# Antibody Fv design against an H-NS-like C-terminal domain-containing protein

The target is the DNA-binding protein H-NS-like C-terminal domain-containing protein from Chromatiales.

Target sequence: MSQFDVKNLSADELKKLVNDAEQALRERSKQRVMELRREAEALANELNTSVADIFGLEKGSKQAGKKLPAKYMNPANPSQTWSGRGKRPNWLVDELNKGKKLEDFRI

Starting Fv, numbered sequentially along each chain: VH: EVQLVQSGAEVKKPGESLKISCKGSGYSFAKYFIGWVRQMPGKGLEWMGIIFPELNIIRYSPSFQGQVTISADKSISTAYLQWSSLKASDTAMYYCARLAYLAEVYASDIWGQGTMVTVSS VL: DIQMTQSPSTLSASVGDRVTITCRASQSIGKVLAWYQQRPGKAPKLLIYKASILQSGVPSRFSGSGSGTEFTLTISSLQPDDFATYYCQHFKFRGLTITFGQGTKVEIK

This is the structural model for those sequences.
């Protein structure tokens, strides 16, 4: 088994070793953060809200005047959306009356 | 004429931040999805994410979630792709593309010219 | 989620040849599939959308077919400008996601 000895490395080899170690540490941390972000976003989506709202990060965040994230969208006109809460918009009622299903509009 | 014009090539060092732009003209910019696509040297096209500027609806590819930020300023018809800390592995060509949706086409009919980003020590 | 697999990865052909490129989806995508051409050093260009509809300005030697999980792009008589890389692409509305195939490089024989 070869003995690893940093004092026998050239300056370029030492720079590479340090950079590779730093990169590995950053990648491990990023992977954990990405998993947590995906879980928080999934929960926010399920609750029809934002990650910031779940964690209380938005100052003055109140239900009154707050715009909920879109959960549904018209594929034929992406400007037409619905949060999933409150009265169904007329564009959606019209599409459901044509025999389409609510899940066809879920984004 | 409908077009997307991207910001110029960038040469950066690892750890630096970067924000590149994609300006649309000749159409109603806010009413169309804009997608960002990475192409590493000698490699294929990789979808990074998409934005609908009118409503600020954004979705990321899982591979890029948390790695970049997509945004738009609809008042100047511009979409952005942003890194807080570049890596050498971010060296690539980056394209923006408009997704046509009329008649449920959902294909990218207009592409920017690309922005080459080079990240080296 | 949905995977798009192209075959072949590379093909060699001569001017005048009939060229067929295949794209397979890991699950049915109906006809929601587009084809793009990318010449060296250039941005991709839309050729075909909805599996078979030719984009305006694209030569009629290009055609597309398929539905469900299997799709083909055909170039009926290869021209010098057709030596390029071709990509298939699907857009999945649920989740607003785009997937590209890995590409097919068409080279001069």
């Amino acid at each position: 088994m070869s003995q690893f000895d940093v004092k026998n490395l050239s300056a370029d080899e030492l720079k590479k070793l340090v950079n590779d170690a730093e990169q590995a540490l950053r990648e491990r941390s990023k992977q954990r953060v990405m998993e947590l972000r995906r879980e928080a976003e999934a929960l926010a989506n399920e609750l029809n809200t934002s990650v910031a709202d779940i964690f209380g990060l938005e100052k003055g965040s109140k239900q009154a005047g707050k715009k909920l994230p879109a959960k549904y969208m018209n594929p034929a006109n992406p400007s037409q959306t619905w949060s999933g809460r409150g009265k169904r918009p007329n564009w959606l009622v019209d599409e459901l009356n044509k025999g389409k299903k609510l899940e066809d509009f879920r984004i | 004429e409908v077009q997307l014009v991207q910001s110029g090539a960038e040469v950066k060092k690892p750890g630096e931040s970067l924000k590149i732009s994609c300006k649309g003209s000749g159409y109603s910019f806010a009413k169309y999805f804009i997608g960002w696509v990475r192409q590493m040297p000698g490699k294929g096209l990789e979808w990074m994410g998409i934005i609908f500027p009118e409503l600020n609806i954004i979705r990321y590819s899982p591979s890029f979630q948390g790695q970049v930020t997509i945004s738009a300023d609809k008042s100047i018809s511009t979409a952005y792709l942003q890194w807080s800390s570049l890596k050498a592995s971010d060296t690539a060509m980056y394209y923006c593309a408009r997704l046509a949706y009329l008649a449920e086409v959902y294909a990218s009919d207009i592409w920017g010219q690309g922005t080459m980003v080079t990240v080296s020590s | 989620d949905i995977q798009m697999t192209q075959s072949p990865s590379t093909l060699s052909a001569s001017v005048g040849d009939r060229v067929t490129i295949t794209c397979r989806a890991s699950q049915s995508i109906g006809k929601v599939l587009a084809w793009y051409q990318q010449r060296p050093g250039k941005a991709p260009k839309l050729l075909i959308y909805k599996a078979s509809i030719l984009q305006s300005g694209v030569p009629s030697r290009f055609s597309g077919s398929g539905s469900g999980t299997e799709f083909t792009l055909t170039i009926s008589s290869l021209q010098p400008d057709d030596f390029a890389t071709y990509y298939c692409q699907h857009f999945k509305f649920r989740g607003l996601t785009i997937t590209f195939g890995q590409g097919t490089k068409v080279e001069i024989k």

All structures and changes in binding described here are computational predictions, and none has been measured in the laboratory.

## CDR-L3 and the target's C-terminal end

The first variant carries light-chain F93I. In the starting design, which serves as the incumbent, this CDR-L3 phenylalanine lies against a hydrophobic patch formed by target M73, P75, F105 and I107. Incorporating F93I is predicted to reduce affinity sharply. The variant cannot be placed reliably on the target, which suggests that a compact, β-branched side chain does not cover the patch as a flat ring does.

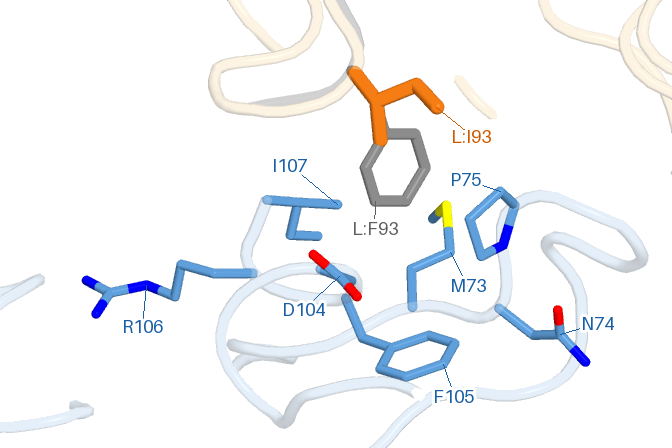
Light-chain F93I overlaid on the incumbent's pose, with the old side chain in gray, the new one in orange, and target residues, including M73, P75, F105 and I107, in blue. These views use one predicted model apiece and draw its polar contacts as dashes; some don't hold up in repeat predictions, and the text doesn't count them.

Light-chain F93L replaces the same ring with leucine, which branches further from the backbone. In the model, this renders the binder far less sticky toward the target. Again no dependable binding mode emerges, so hydrophobicity alone seems insufficient at this position.

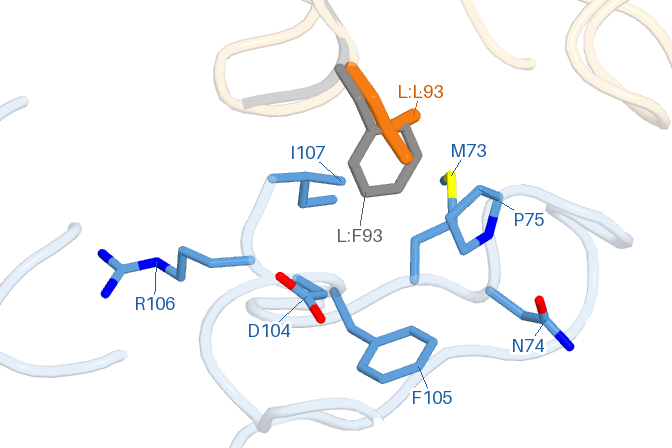
Light-chain F93L overlaid on the incumbent's pose beside target M73, P75, F105 and I107.

Light-chain L96F enlarges a leucine that rests against target I107. The mutation probably impairs binding. The variant's placement is uncertain, and one possibility is that the rigid ring is awkward to accommodate here.

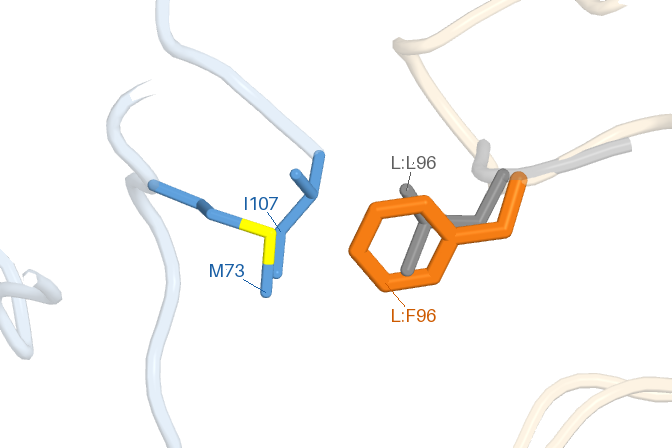
Light-chain L96F overlaid on the incumbent's pose near target M73 and I107.

Light-chain L96G removes that side chain altogether. Versus the incumbent, the variant is probably an equally good binder, and leucine is retained. Glycine makes no stable contact and the pose shifts: heavy-chain Y101 moves from target P78 to P75, and heavy-chain L55 leaves target T81. The leucine's contact with target I107 thus appears dispensable when the complex can readjust.

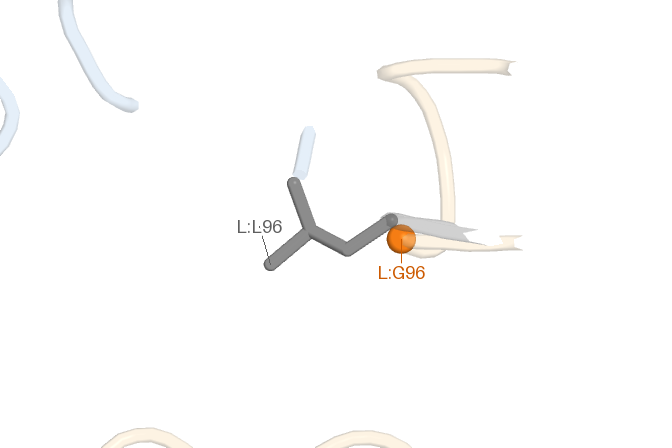
Light-chain L96G, with the earlier binder overlaid on the new pose and no target residue near enough to be drawn.

## The heavy-chain loops and target P75 to S79

Heavy-chain F52W/Y101V alters two aromatic residues, F52 of CDR-H2, which meets target P78 and S79, and Y101 of CDR-H3, which meets target A76 and P78. The resulting binder is predicted to underperform the incumbent by a wide margin. It has no credible pose. Both mutations reshape the surface facing target P78, but their effects cannot be separated.

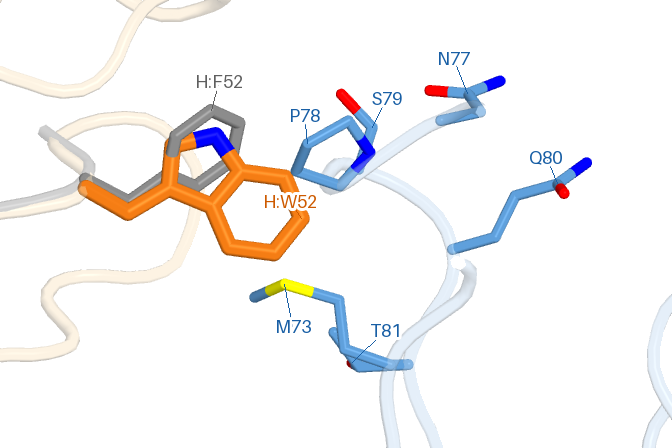
Heavy-chain F52W overlaid on the incumbent's pose near target M73, P78, S79 and T81.

Heavy-chain Y101D, made alone, exchanges the ring beside target A76 and P78 for a short acidic side chain. Incorporating it is expected to boost affinity greatly, and this variant becomes the incumbent. The pose shifts, and the aspartate only grazes target P75 and A76. Such light contact does not explain the gain, although losing the tyrosine may let the Fv settle more favorably.

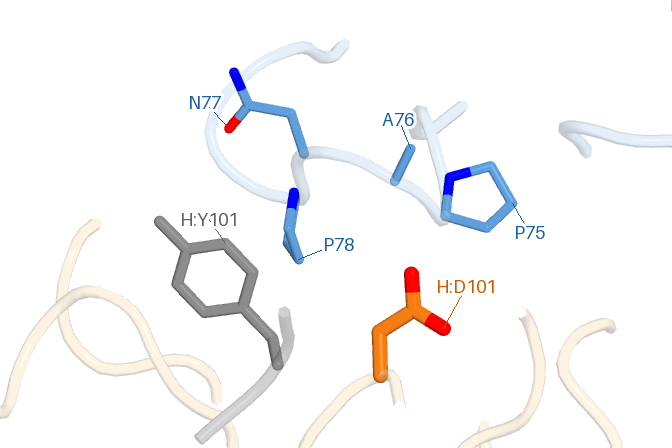
Heavy-chain Y101D beside target P75, A76, N77 and P78.

On this background, heavy-chain K31R is combined with light-chain F93L. The CDR-H1 lysine hydrogen-bonds to target S79, while the phenylalanine still covers the hydrophobic patch. The pair leaves the modelled binder much less sticky, with no well-defined pose. Since F93L was damaging by itself earlier, it could account for the loss, and the effect of K31R remains unknown.

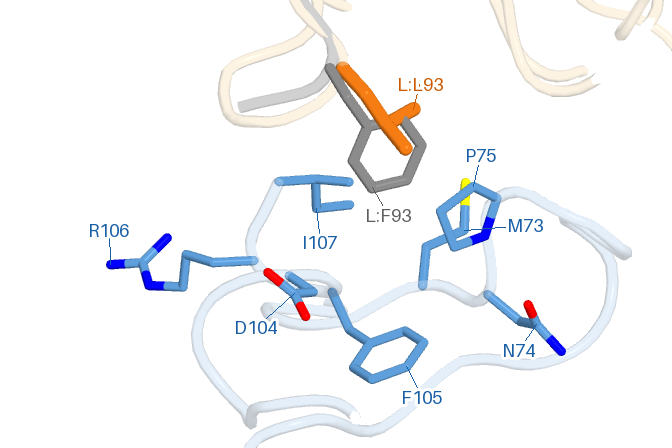
Light-chain F93L overlaid on the incumbent's pose among target M73, P75, F105 and I107.

## Side chains facing target R106 and P75

Light-chain R94I replaces an arginine that lies against target R106, an arrangement that brings like charges together. The mutation probably impairs binding severely. Isoleucine contacts target D104 and R106, and hydrogen bonds form from heavy-chain R59 to the target I107 backbone and between the backbones of light-chain G95 and target R106. However, light-chain F93 loses target F105. That loss may outweigh the additions, and an apparent charge repulsion is evidently no guarantee that a residue can be improved.

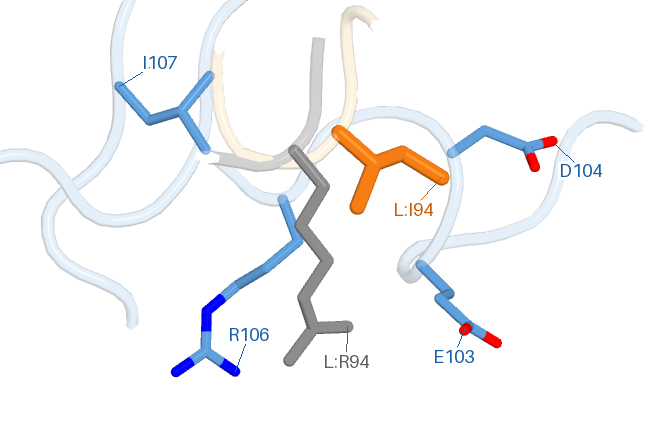
Light-chain R94I near target E103, D104, R106 and I107.

Heavy-chain Y106I changes a CDR-H3 tyrosine that both rests on target P75 and hydrogen-bonds to its backbone. Versus the incumbent, this variant is probably much the weaker binder. Isoleucine merely brushes the proline, although light-chain F93 gains contact with target R106. Tyrosine likely suits the site because its ring can lie against the proline while its hydroxyl reaches the backbone, and isoleucine offers neither feature.

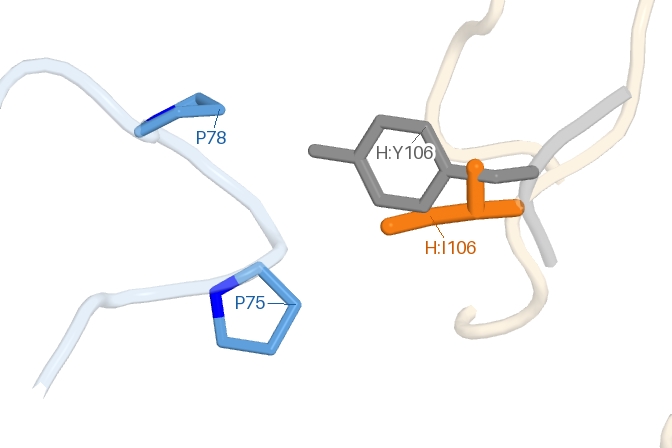
Heavy-chain Y106I beside target P75 and P78.

## CDR-H1 and CDR-H2 around target M73

Heavy-chain F33I removes a CDR-H1 ring that sits against target M73 and P78. The binder is computed to fall far short of the incumbent. No reliable pose is found, plausibly because bridging the methionine and the proline requires a broad aromatic face.

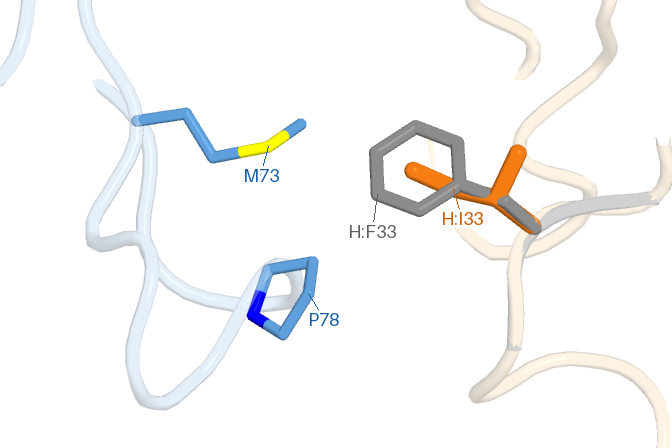
Heavy-chain F33I overlaid on the incumbent's pose beside target M73 and P78.

Heavy-chain I57L substitutes an isomer for a CDR-H2 residue that lightly touches target A70, M73, T81 and I107. Incorporating it is predicted to reduce affinity. Leucine keeps these faint contacts except that with target T81, and nearby heavy-chain L55 loses target S79. The β-branched isoleucine may therefore help to position its own loop.

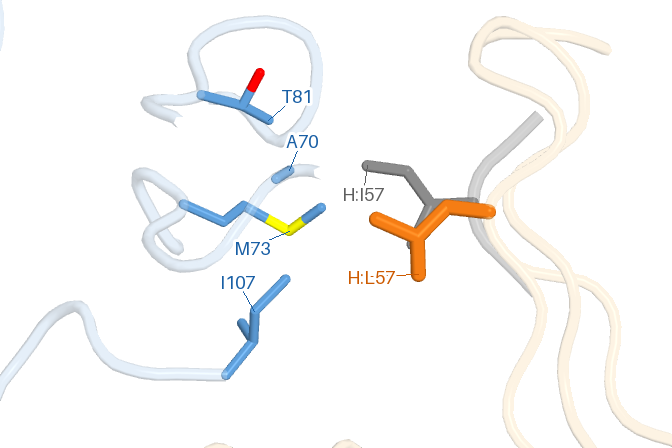
Heavy-chain I57L near target A70, M73, T81 and I107.

Heavy-chain R59W replaces an arginine in marginal contact with target A70 and I107. In the prediction, it renders the binder far less sticky. The pose becomes uncertain, so the cause is unclear, but a rigid indole may not fit where a flexible arginine can bend aside.

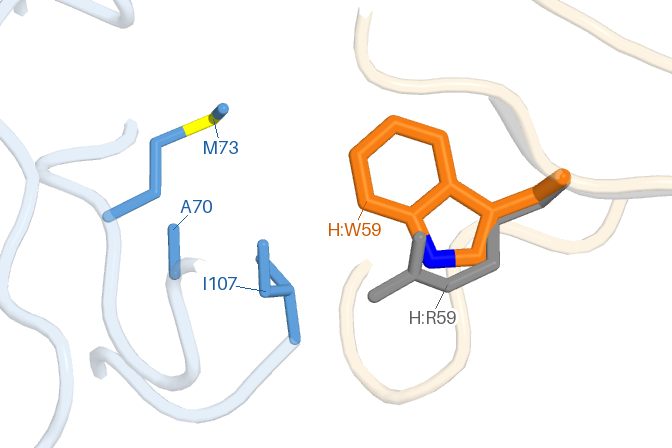
Heavy-chain R59W overlaid on the incumbent's pose near target A70, M73 and I107.

## CDR-H3 and target P75 and A76

Heavy-chain D101E/Y106W lengthens the aspartate that skims target P75 and A76 and enlarges the tyrosine bonded to the P75 backbone. Together the mutations probably impair binding. In a shifted pose, glutamate meets target A76, tryptophan spans target P75 and P78, and light-chain F93 reaches target R106. The tyrosine's hydrogen bond is absent, and the added packing may not compensate, though neither mutation is isolated.

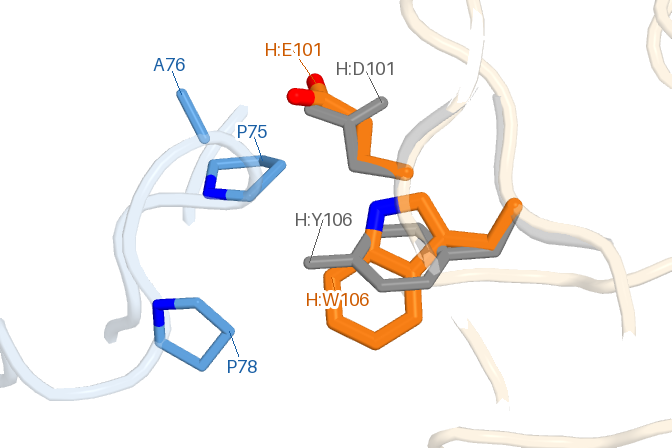
Heavy-chain D101E/Y106W near target P75, A76 and P78, with the earlier binder overlaid on the new pose.

Heavy-chain D101W/E104G replaces the same aspartate along with a CDR-H3 glutamate that has no persistent target contact. Versus the incumbent, this variant is probably the stronger binder, and it becomes the new incumbent. Tryptophan lies against target P75 and A76, glycine stays clear of the target, and light-chain F93 gains target R106. The indole may cover these nonpolar residues more fully, or glycine may relax the loop, and the credit cannot be divided. Neither small size nor negative charge appears essential at heavy-chain position 101.

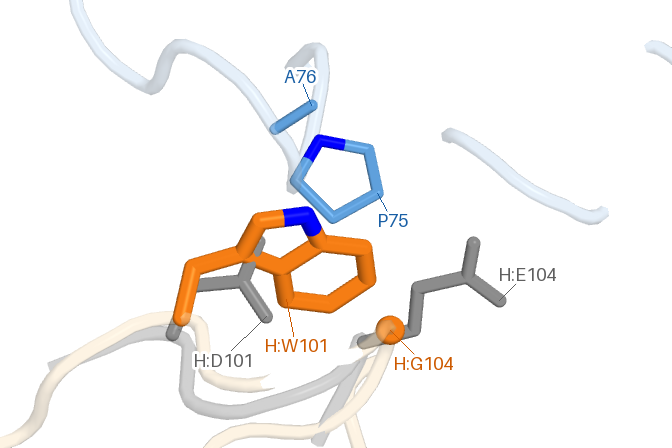
Heavy-chain D101W/E104G beside target P75 and A76.

With both mutations carried forward, heavy-chain Y106H is paired with light-chain L96V, shortening the residues that contact target P75 and I107, respectively. The binder is predicted to underperform the incumbent greatly and cannot be positioned with confidence. A histidine too short to reproduce the tyrosine's hydrogen bond would fit the earlier results, but valine may also contribute.

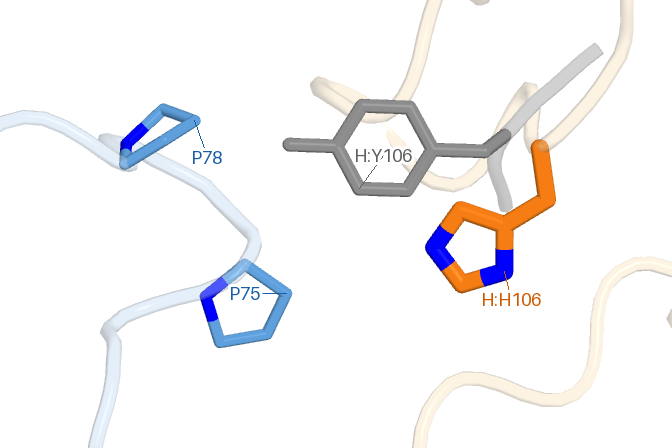
Heavy-chain Y106H overlaid on the incumbent's pose near target P75 and P78.

## CDR-L3 and CDR-H2 at target I107 and S79

Light-chain L96R introduces a long, charged side chain where leucine meets target I107. Incorporating it is expected to lower affinity markedly. Arginine keeps that contact and adds a hydrogen bond to the I107 backbone, but heavy-chain E54 no longer nestles against target S79, and heavy-chain L55 loses target T81. Accommodating the arginine may disturb the fit of CDR-H2.

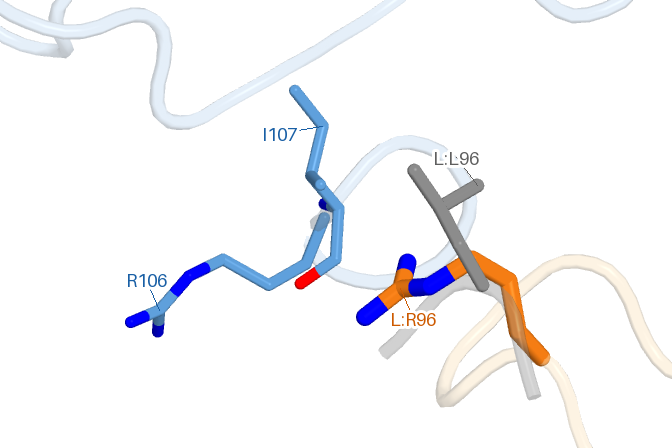
Light-chain L96R beside target R106 and I107.

Heavy-chain L55T/light-chain F93E makes two hydrophobic residues polar: the leucine against target S79 and T81, and the phenylalanine against target M73, P75, F105, R106 and I107. The modelled binder becomes far less sticky. Threonine only grazes target P78 and S79, and glutamate retains only P75. Heavy-chain K31 loses its hydrogen bond to target S79, and heavy-chain F52 and E54 lose their packing there. The hydrogen bonds from heavy-chain R59 and light-chain G95 to the target backbone reappear without rescuing the variant. A charge on the hydrophobic patch is probably costly, although both mutations may share responsibility.

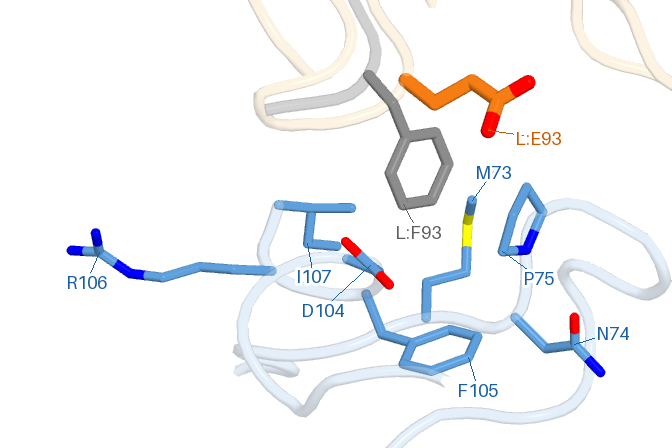
Light-chain F93E among target M73, P75, F105, R106 and I107.

Heavy-chain L55I/light-chain L96F changes the leucine at target S79 and T81 and the leucine at target I107. The combination probably impairs binding severely. Phenylalanine reaches target M73 and I107, but isoleucine makes only glancing contact with P78, S79 and T81. Target S79 also loses the heavy-chain K31 hydrogen bond and its packing with heavy-chain E54. Loosening around this serine may underlie the loss, though L96F was already unfavorable alone on the starting design.

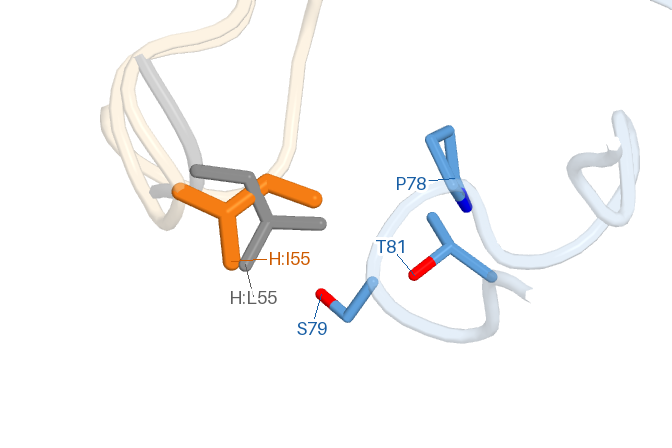
Heavy-chain L55I near target P78, S79 and T81, with the earlier binder overlaid on the new pose.

## The interface as a whole

The best design differs from the start by heavy-chain Y101W/E104G, reached by way of Y101D. It is predicted to bind far better than the starting Fv, and its modelled interface is moderately confident.

Final Fv: VH: EVQLVQSGAEVKKPGESLKISCKGSGYSFAKYFIGWVRQMPGKGLEWMGIIFPELNIIRYSPSFQGQVTISADKSISTAYLQWSSLKASDTAMYYCARLAWLAGVYASDIWGQGTMVTVSS VL: DIQMTQSPSTLSASVGDRVTITCRASQSIGKVLAWYQQRPGKAPKLLIYKASILQSGVPSRFSGSGSGTEFTLTISSLQPDDFATYYCQHFKFRGLTITFGQGTKVEIK

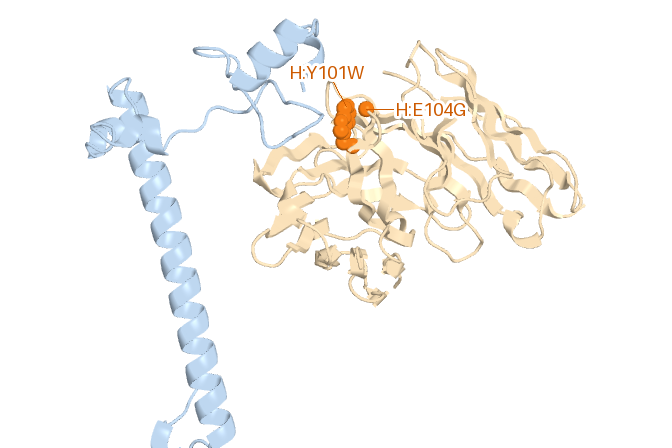
The final complex, with the target in pale blue, the binder in pale orange, and the side chains that differ from the start as orange spheres.

The predictions favor aromatic side chains over the target's prolines and their hydrophobic neighbors. Light-chain F93 covers target M73, P75, F105 and I107, heavy-chain F33 bridges M73 and P78, and heavy-chain Y106 provides both a ring and a backbone hydrogen bond at P75. Aliphatic replacements fare badly at each. Around target S79, the favored design keeps hydrogen bonds from heavy-chain K31 and E54 and nonpolar contact from heavy-chain F52 and L55, although none of these is tested alone.

Heavy-chain position 101 is more permissive, with aspartate preferred to tyrosine, and tryptophan preferred in turn when accompanied by heavy-chain G104. The predictions also favor keeping heavy-chain I57 and light-chain R94, despite the latter's like-charged neighbor. Near target I107 they favor leucine or glycine at light-chain 96, and they disfavor phenylalanine or arginine there and tryptophan at heavy-chain 59. New hydrogen bonds to the target's C-terminal end bring no predicted benefit when packing at the hydrophobic patch or around target S79 is lost.